# Interface swaps in a minibinder against a CGNR zinc finger protein

## The starting design

The starting design is a 65-residue minibinder that lays its first two helices against a zinc finger CGNR domain-containing protein. All structures and binding effects described here are predicted by computation, with nothing measured experimentally.

Target sequence: MNQNAPNELEYIREFLNTWRIPNDTREPIDLLQTEEDIKLFMKEYFDEEFPFHTIEELRGFREDIRMTIEGEGSLQKWLEKYPFHVHIKDDMKGITYEPVYEENVYTKVLSIVLMSIQENVWGRLKACPDCRWVFYDHSRNGSKRWCGMYAGEEGGRACGTIAKVKNYRAKRKGRSGYDM

Starting binder sequence: SLLSRLFRADRHASSETIKRLEPTRRKLYAYERYREAGGGDDPPESASFTAADQAEAERLLREAQ

This is the structural model for those sequences.
């Protein structure tokens, strides 16, 4: 039923999924090929067109976020390039982040990531080991691993089903299934 | 909107469907940019989106389901 993340974290999930691996060819497809594609994405999800530097930088940013979710990366170089002032709310019950320099797509996305970490929902954003599709893990224990096993939905079901079949066959040969 | 549907419809689609949706999405986007910039009822071919284009878009969206 639901792969969607809460609140603005869903926009990060959709941003990451503009790069995807179709089931049939296994060759990656990137929906963000031109400046027009990026402007469309921002209008659809942020309801605003934020400045960005180059398509290449934005794609690198997208991949670095995905790698962080996959447990291999860090966003510290991006926070060094796009730093924030940290403010304590007047009621002493919250923290806000204000870009040090002019706001852009990088600071918009990073602010969502920072808030999501603070709210303890970032860790439930996961990438499928089979197809790297990004989904939000709604399970009680945060234990979902594949997009298909997560919700039983169309695209996700295929990945979860394939991994189970291959893992079953690999155990007959003494191998584990897909684990990245 | 039709444009957002064309953008989202290729999330889970096959590579062939995604490739077929791309030119339709770009054509519609060019048309909407032309209209947003104050363009009239006679767009250049590069910013045109006809009834045939609309029908093609709806057909591709059905295939992507």
């Amino acid at each position: 039923m639901n792969q969607n993340a809460p609140n603005e974290l869903e926009y990060i999930r959709e941003f990451l999924n503009t790069w995807r691996i179709p089931n049939d060819t296994r060759e990656p497809i990137d929906l963000l090929q031109t400046e027009e594609d990026i402007k469309l994405f921002m209008k659809e999800y942020f309801d605003e067109e934020f400045p960005f530097h180059t398509i290449e930088e934005l794609r690198g940013f997208r991949e670095d976020i995905r790698m962080t979710i996959e447990g291999e990366g860090s966003l510290q170089k991006w926070l060094e390039k796009y730093p924030f002032h940290v403010h304590i709310k007047d009621d002493m019950k919250g923290i806000t982040y204000e870009p040090v320099y002019e706001e852009n797509v990088y600071t918009k996305v990073l602010s969502i990531v920072l808030m999501s970490i603070q709210e303890n929902v970032w860790g439930r954003l996961k990438a499928c080991p089979d197809c790297r599709w990004v989904f939000y893990d709604h399970s009680r224990n945060g234990s979902k691993r594949w997009c298909g096993m997560y919700a039983g939905e169309e695209g996700g079901r295929a990945c979860g089903t394939i991994a189970k079949v291959k893992n079953y066959r690999a155990k007959r040969k003494g191998r584990s299934g897909y684990d990245m | 909107s039709l444009l957002s549907r064309l953008f989202r419809a290729d999330r889970h689609a096959s590579s062939e469907t995604i490739k077929r949706l791309e030119p339709t999405r770009r054509k519609l986007y060019a048309y909407e940019r032309y209209r947003e910039a104050g363009g009239g009822d006679d767009p250049p071919e590069s910013a045109s989106f006809t009834a045939a284009d609309q029908a093609e878009a709806e057909r591709l969206l059905r295939e992507a389901q």

On binder helix 1, Phe7 sits among target Thr18, Leu31, Leu32, Leu40, Phe41 and Tyr45, a largely hydrophobic patch. Helix 2 begins at a target loop, where binder Ser15 hydrogen-bonds to target Asp24 and binder Ile18 meets target Ile29. It continues along a charged target helix, pairing binder Arg26 with target Asp37 and binder Glu36 with target Lys43.

Every swap is in the binder. Each mutant is built from, and compared with, the incumbent, the best design so far.

## The polar contacts of both helices

Arg11Gln + Ser15Leu + Glu22Ser weakens predicted binding. In the incumbent, Arg11 rests against target Trp133, while Ser15 and Glu22 hydrogen-bond to target Asp24 and Gln33, respectively. Leucine has no hydroxyl to offer the aspartate, a plausible cost, but the mutant cannot be placed reliably and no swap can be singled out.

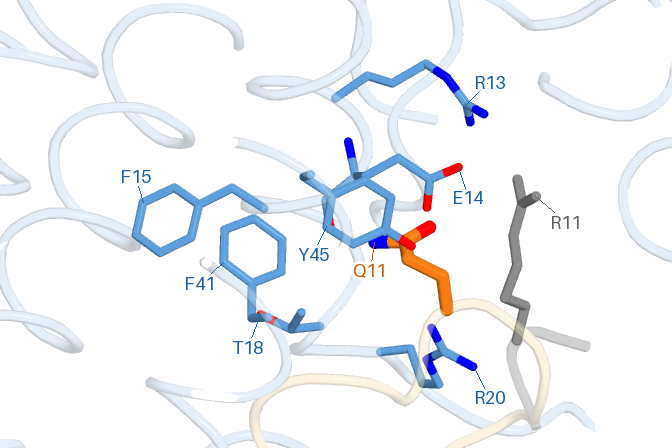
Arg11Gln overlaid on the incumbent's pose near target Arg13, Glu14 and Arg20, with the old side chain gray, the new one orange and target residues blue. Dashes in these pictures mark polar contacts in a single prediction; a bond that most other predictions lack is treated as absent in the text.

For Asp10Leu + Arg33Asn, the predicted effect is negative. Binder Asp10 only grazes target Arg20, and binder Arg33 lies near the like-charged target Lys39. Removing that repulsion might be expected to help, so the old contacts do not explain the loss, and the new ones are uncertain.

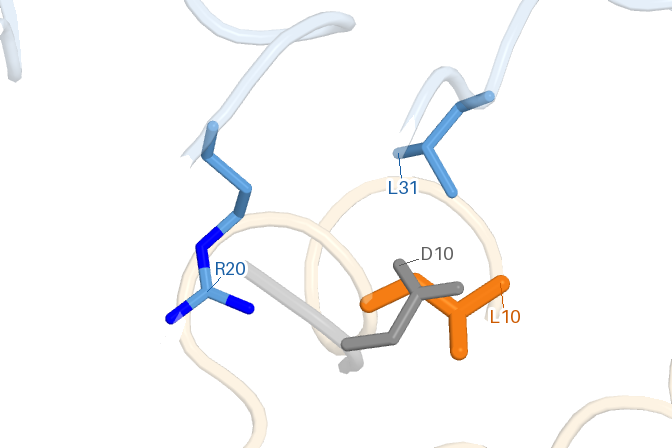
Asp10Leu beside target Arg20 and Leu31.

Predicted binding is weaker with Arg8Leu + Tyr29Glu. Binder Arg8 hydrogen-bonds to target Tyr45, and binder Tyr29 to the backbone of target Glu36. No dependable pose emerges, but leucine cannot keep the first bond, and glutamate may be repelled by target Glu36.

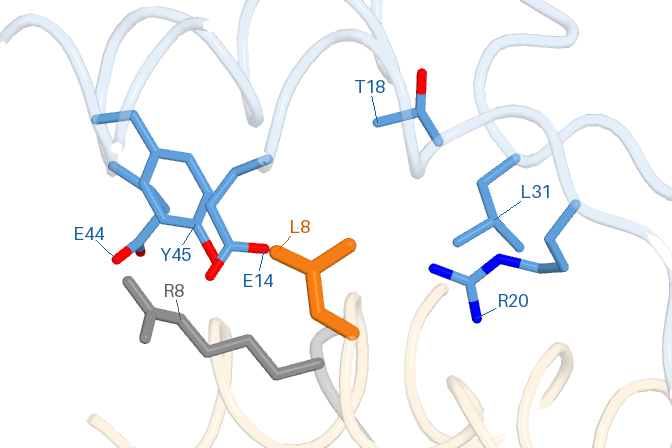
Arg8Leu with target Glu14, Glu44 and Tyr45.

## The turn between the helices

His12Val + Ala13Ile has a negative predicted effect. The original residues make only glancing contact, with target Gly155 and Pro22, respectively, and the mutant's placement is unresolved. Contacts offer little explanation, although β-branched side chains may fit poorly where helix 1 ends.

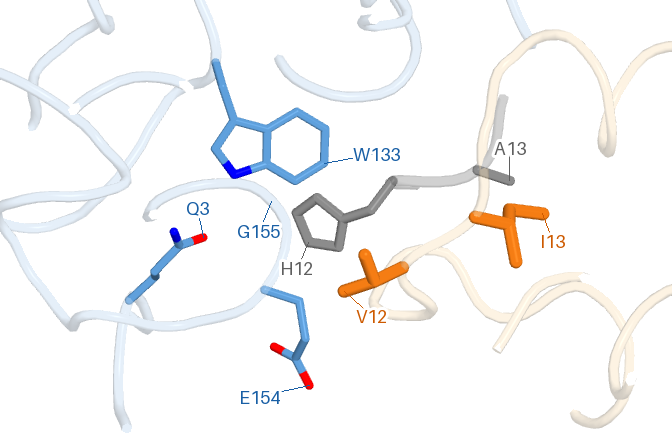
His12Val + Ala13Ile superimposed on the incumbent's pose, with target Trp133, Glu154 and Gly155.

Arg11Glu + His12Phe + Ser15Gln gives weaker predicted binding, so the starting design remains the incumbent. The swaps replace the arginine lying against target Trp133 and the serine bonded to target Asp24, and yield no clear binding position. Both mutants that enlarge binder Ser15 lose ground, suggesting that the target loop suits a small polar partner, though both also change binder Arg11.

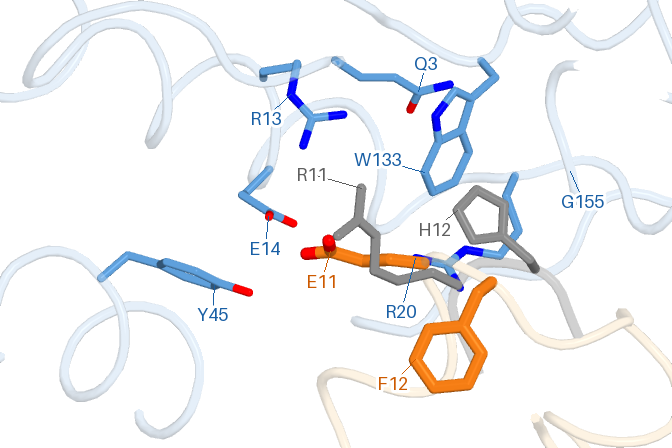
Arg11Glu + His12Phe overlaid on the incumbent's pose, with target Arg13, Glu14, Trp133 and Gly155.

## Helix 2 along the charged target helix

The predicted effect of Tyr29Phe + Ala30Arg is positive, and both swaps are carried forward. Binder position 29 gives up its hydrogen bond to the backbone of target Glu36, and the ring now lies against target Lys39 and Leu40. Binder Arg30 forms a salt bridge with target Glu36, where alanine had no steady partner.

Elsewhere, binder Arg33 gains a salt bridge to target Glu49, and binder Arg26 loses its hydrogen bond to target Thr34. Nonpolar packing and better charge pairing probably outweigh the lost bonds, but neither swap is tested alone.

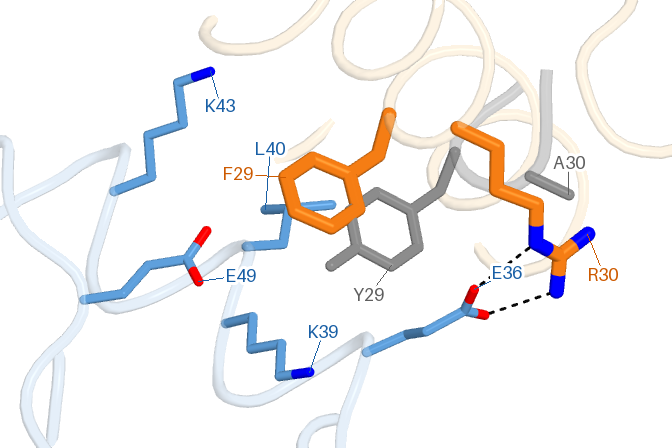
Tyr29Phe + Ala30Arg facing target Glu36, Lys39, Leu40 and Glu49.

## Helix 1 and the hydrophobic patch

With Phe7Met + Asp10Ala + Tyr34Trp, predicted binding is much weaker. The incumbent's Phe7 nestles among target Thr18, Leu40, Phe41 and Tyr45, whereas its Asp10 skims target Arg20 and its Tyr34 has no consistent contact. Trading a rigid ring for a flexible chain may loosen the packing, but there is no trustworthy pose to confirm it.

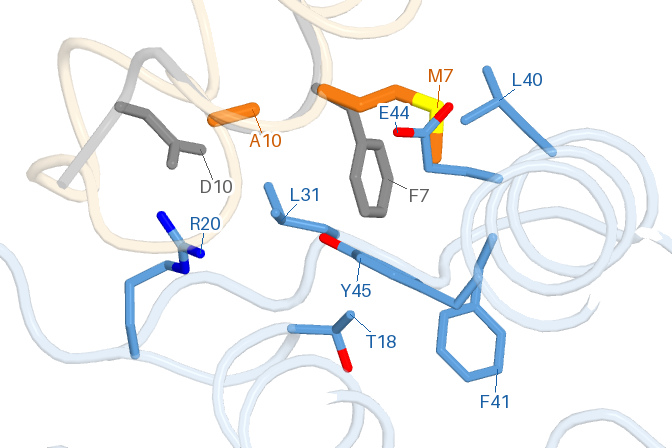
Phe7Met + Asp10Ala placed on the incumbent's pose, with target Arg20, Leu40, Phe41 and Tyr45.

Phe7Met + Asp10Ala has a strongly negative predicted effect, again without a settled pose. Tyr34Trp is therefore not needed for the loss: changing the residues that face the hydrophobic patch and target Arg20 is enough in this incumbent.

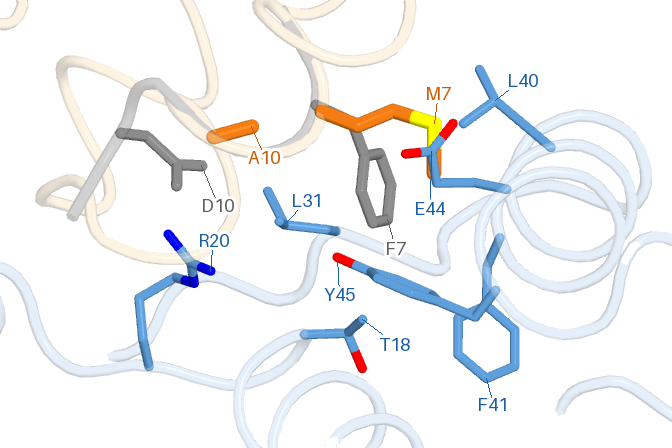
Phe7Met + Asp10Ala overlaid on the incumbent's pose, among target Thr18, Arg20, Leu31 and Phe41.

Asp10Ala + Tyr34Trp also makes predicted binding much weaker. The interface is unresolved even though binder Phe7 is intact. Asp10Ala is common to these three mutants and might remove an attraction to target Arg20, but it is never isolated, and so faint a contact hardly explains so large a loss.

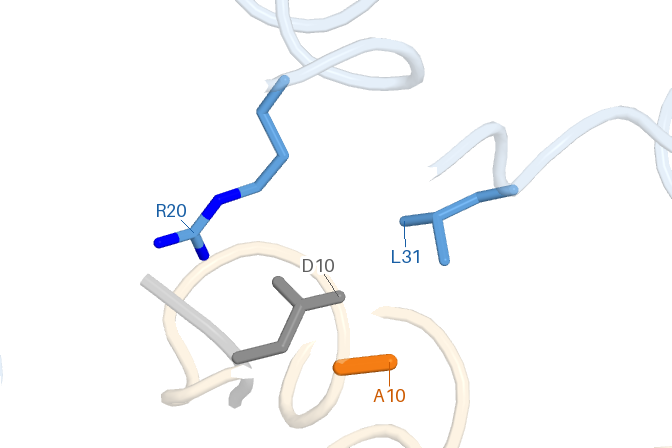
Asp10Ala next to target Arg20 and Leu31.

## The edges of the interface

Ser4Gln + Arg30Ala + Asp41Ser leaves predicted binding essentially unchanged, and the incumbent stays. Binder Ser4 hydrogen-bonds to target Glu44; glutamine bonds to that residue's backbone and leans on target Tyr45. Binder Ala30 forfeits the salt bridge to target Glu36, and binder position 41 has no steady contact either way.

Along helix 1, Ser1 gains a hydrogen bond to target Glu44, while binder Phe7 and Arg8 lose their packing against target Tyr45. Gains may offset losses, or the Arg30 bridge may contribute little.

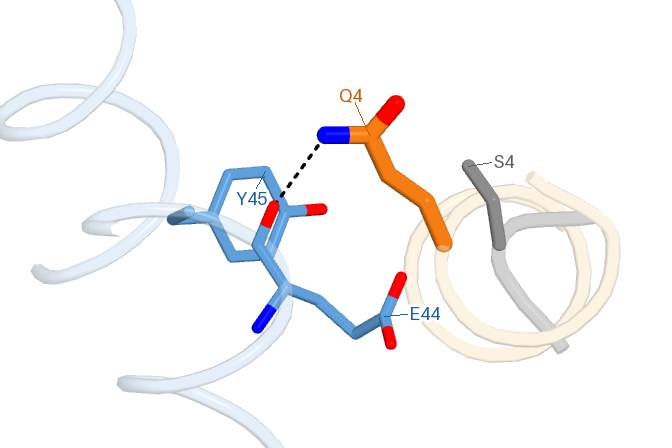
Ser4Gln beside target Glu44 and Tyr45.

For Arg11Glu + Phe29Ser + Arg33Glu, the predicted effect is negative. The swaps remove the arginine against target Trp133, the ring against target Lys39 and Leu40, and the arginine paired with target Glu49. The new contacts are unknown, but serine covers little nonpolar surface, and added glutamates may be unwelcome on this acid-rich face.

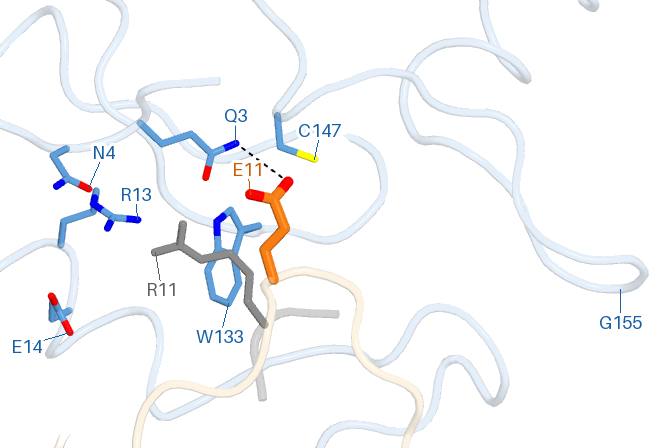
Arg11Glu with target Arg13, Glu14 and Trp133.

## The middle of the interface and its flanks

Phe7Met + Asp10Ala + Glu22Leu makes predicted binding much stronger, and this mutant becomes the incumbent. Where binder Glu22 hydrogen-bonds to target Gln33, leucine settles against target Leu31 and Gln33. Binder Met7 contacts target Leu40, Phe41 and Glu44. Binder Ala10, Arg11 and Ala13 gain backbone hydrogen bonds with target Arg20, while binder Arg8 loses a salt bridge to target Glu14.

Phe7Met + Asp10Ala alone is strongly negative in the predictions, so Glu22Leu accounts for the reversal. A nonpolar anchor at target Leu31 may let helix 1 settle against target Arg20. Whether Leu22 would do as well without the other two swaps is untested.

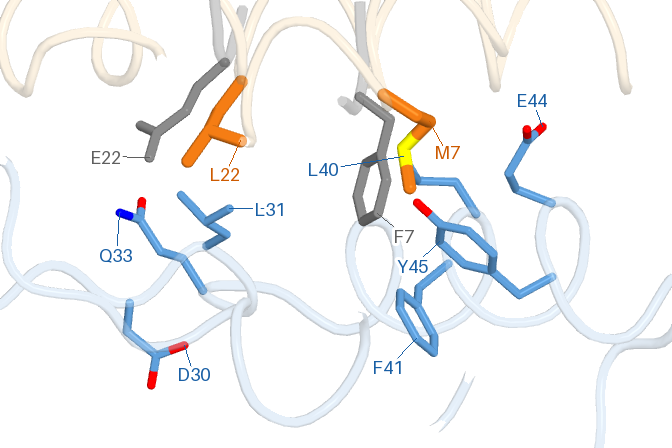
Phe7Met + Glu22Leu with target Leu31, Gln33, Leu40, Phe41 and Glu44.

Predicted binding is far weaker after Leu22Val + Arg26Lys + Glu36Lys. The incumbent's Leu22 touches target Leu31 and Gln33, its Arg26 bonds to target Gln33 and Asp37, and its Glu36 pairs with target Lys43. Without a reliable pose, the causes are inferred: valine may fall short, lysine may not span both of arginine's partners, and the charge reversal may repel target Lys43.

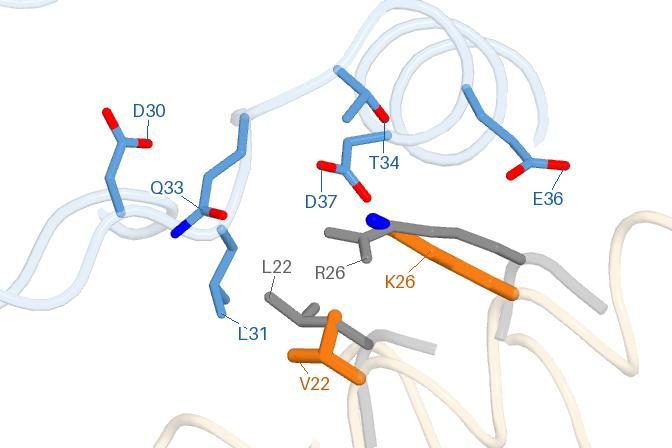
Leu22Val + Arg26Lys near target Leu31, Gln33 and Asp37.

Arg8Asn + Ala13Glu + Phe29Tyr has a large negative predicted effect. Binder position 8 is marginal before and after. Binder Glu13 loses the backbone hydrogen bond with target Arg20 and merely brushes target Pro22, and binder Leu22 loses contact with target Gln33.

Binder Tyr29 keeps the packing against target Lys39 and Leu40, adding contact with target Glu36 and a hydrogen bond to target Glu49. The losses around target Arg20 and Gln33 may matter more than these gains, though the swaps are not separated.

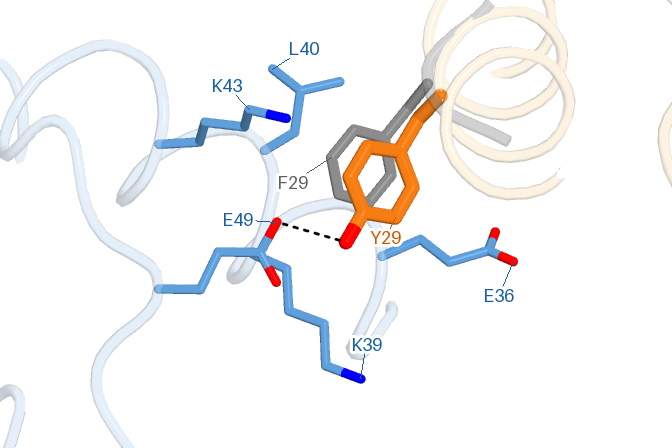
Phe29Tyr among target Glu36, Lys39, Leu40 and Glu49.

Leu22Ser + Arg25Tyr + Arg26Tyr sharply weakens predicted binding. Binder Arg25 only skirts target Leu31 and Leu40, so the other positions offer likelier causes. Serine lacks leucine's nonpolar reach toward target Leu31, and tyrosine cannot replace the salt bridge from binder Arg26 to target Asp37. The mutant's own contacts remain undetermined.

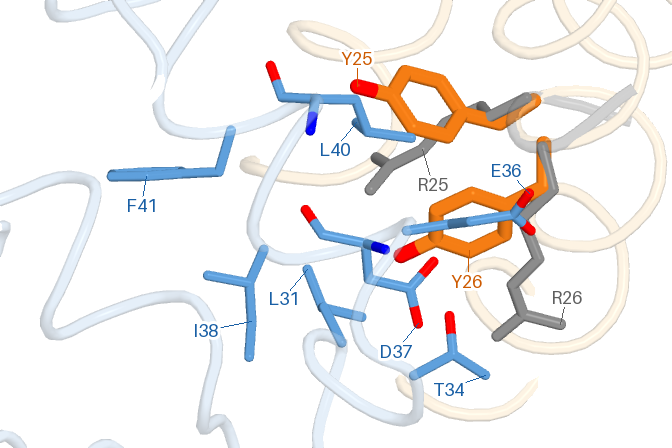
Arg25Tyr + Arg26Tyr superimposed on the incumbent's pose, with target Leu31, Thr34, Asp37 and Leu40.

## The whole interface

The best design overall carries Phe7Met + Asp10Ala + Glu22Leu + Tyr29Phe + Ala30Arg. Its predicted binding is much stronger than that of the starting design, and its interface is modelled with confidence.

Final binder sequence: SLLSRLMRAARHASSETIKRLLPTRRKLFRYERYREAGGGDDPPESASFTAADQAEAERLLREAQ

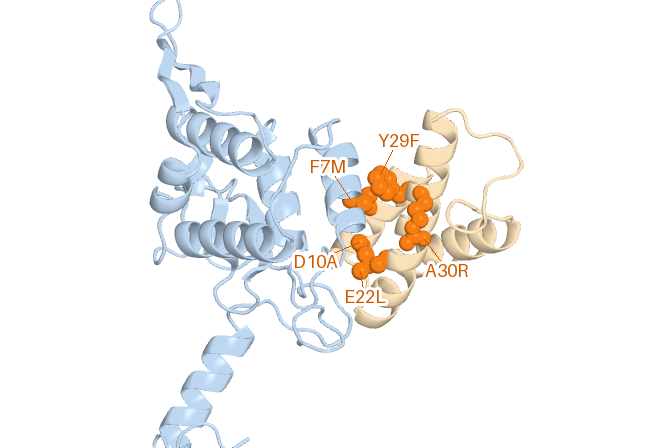
The final complex, with the target pale blue, the binder pale orange and side chains that differ from the start as orange spheres.

The predictions favor a nonpolar strip on the binder: Met7 against target Leu40 and Phe41, Ile18 and Leu22 around target Leu31, and Phe29 against target Lys39 and Leu40. Leu22 has the clearest support, and Met7 and Ala10 are favored only in its company. Near the turn, the preferred binder residues are small, with Ala10 and Ala13 making backbone hydrogen bonds to target Arg20 and Ser15 bonding to target Asp24.

Around this strip, the predictions favor complementary charges. Binder Arg11, Arg26, Arg30 and Arg33 meet target Glu14, Asp37, Glu36 and Glu49, respectively, although Arg30 may be dispensable, and binder Glu36 meets target Lys43. Judging from combined swaps, the predictions disfavor reversing the binder's charge at 11, 33 or 36, enlarging 13 or 15, shortening Leu22, replacing Arg26, and removing the ring at 29.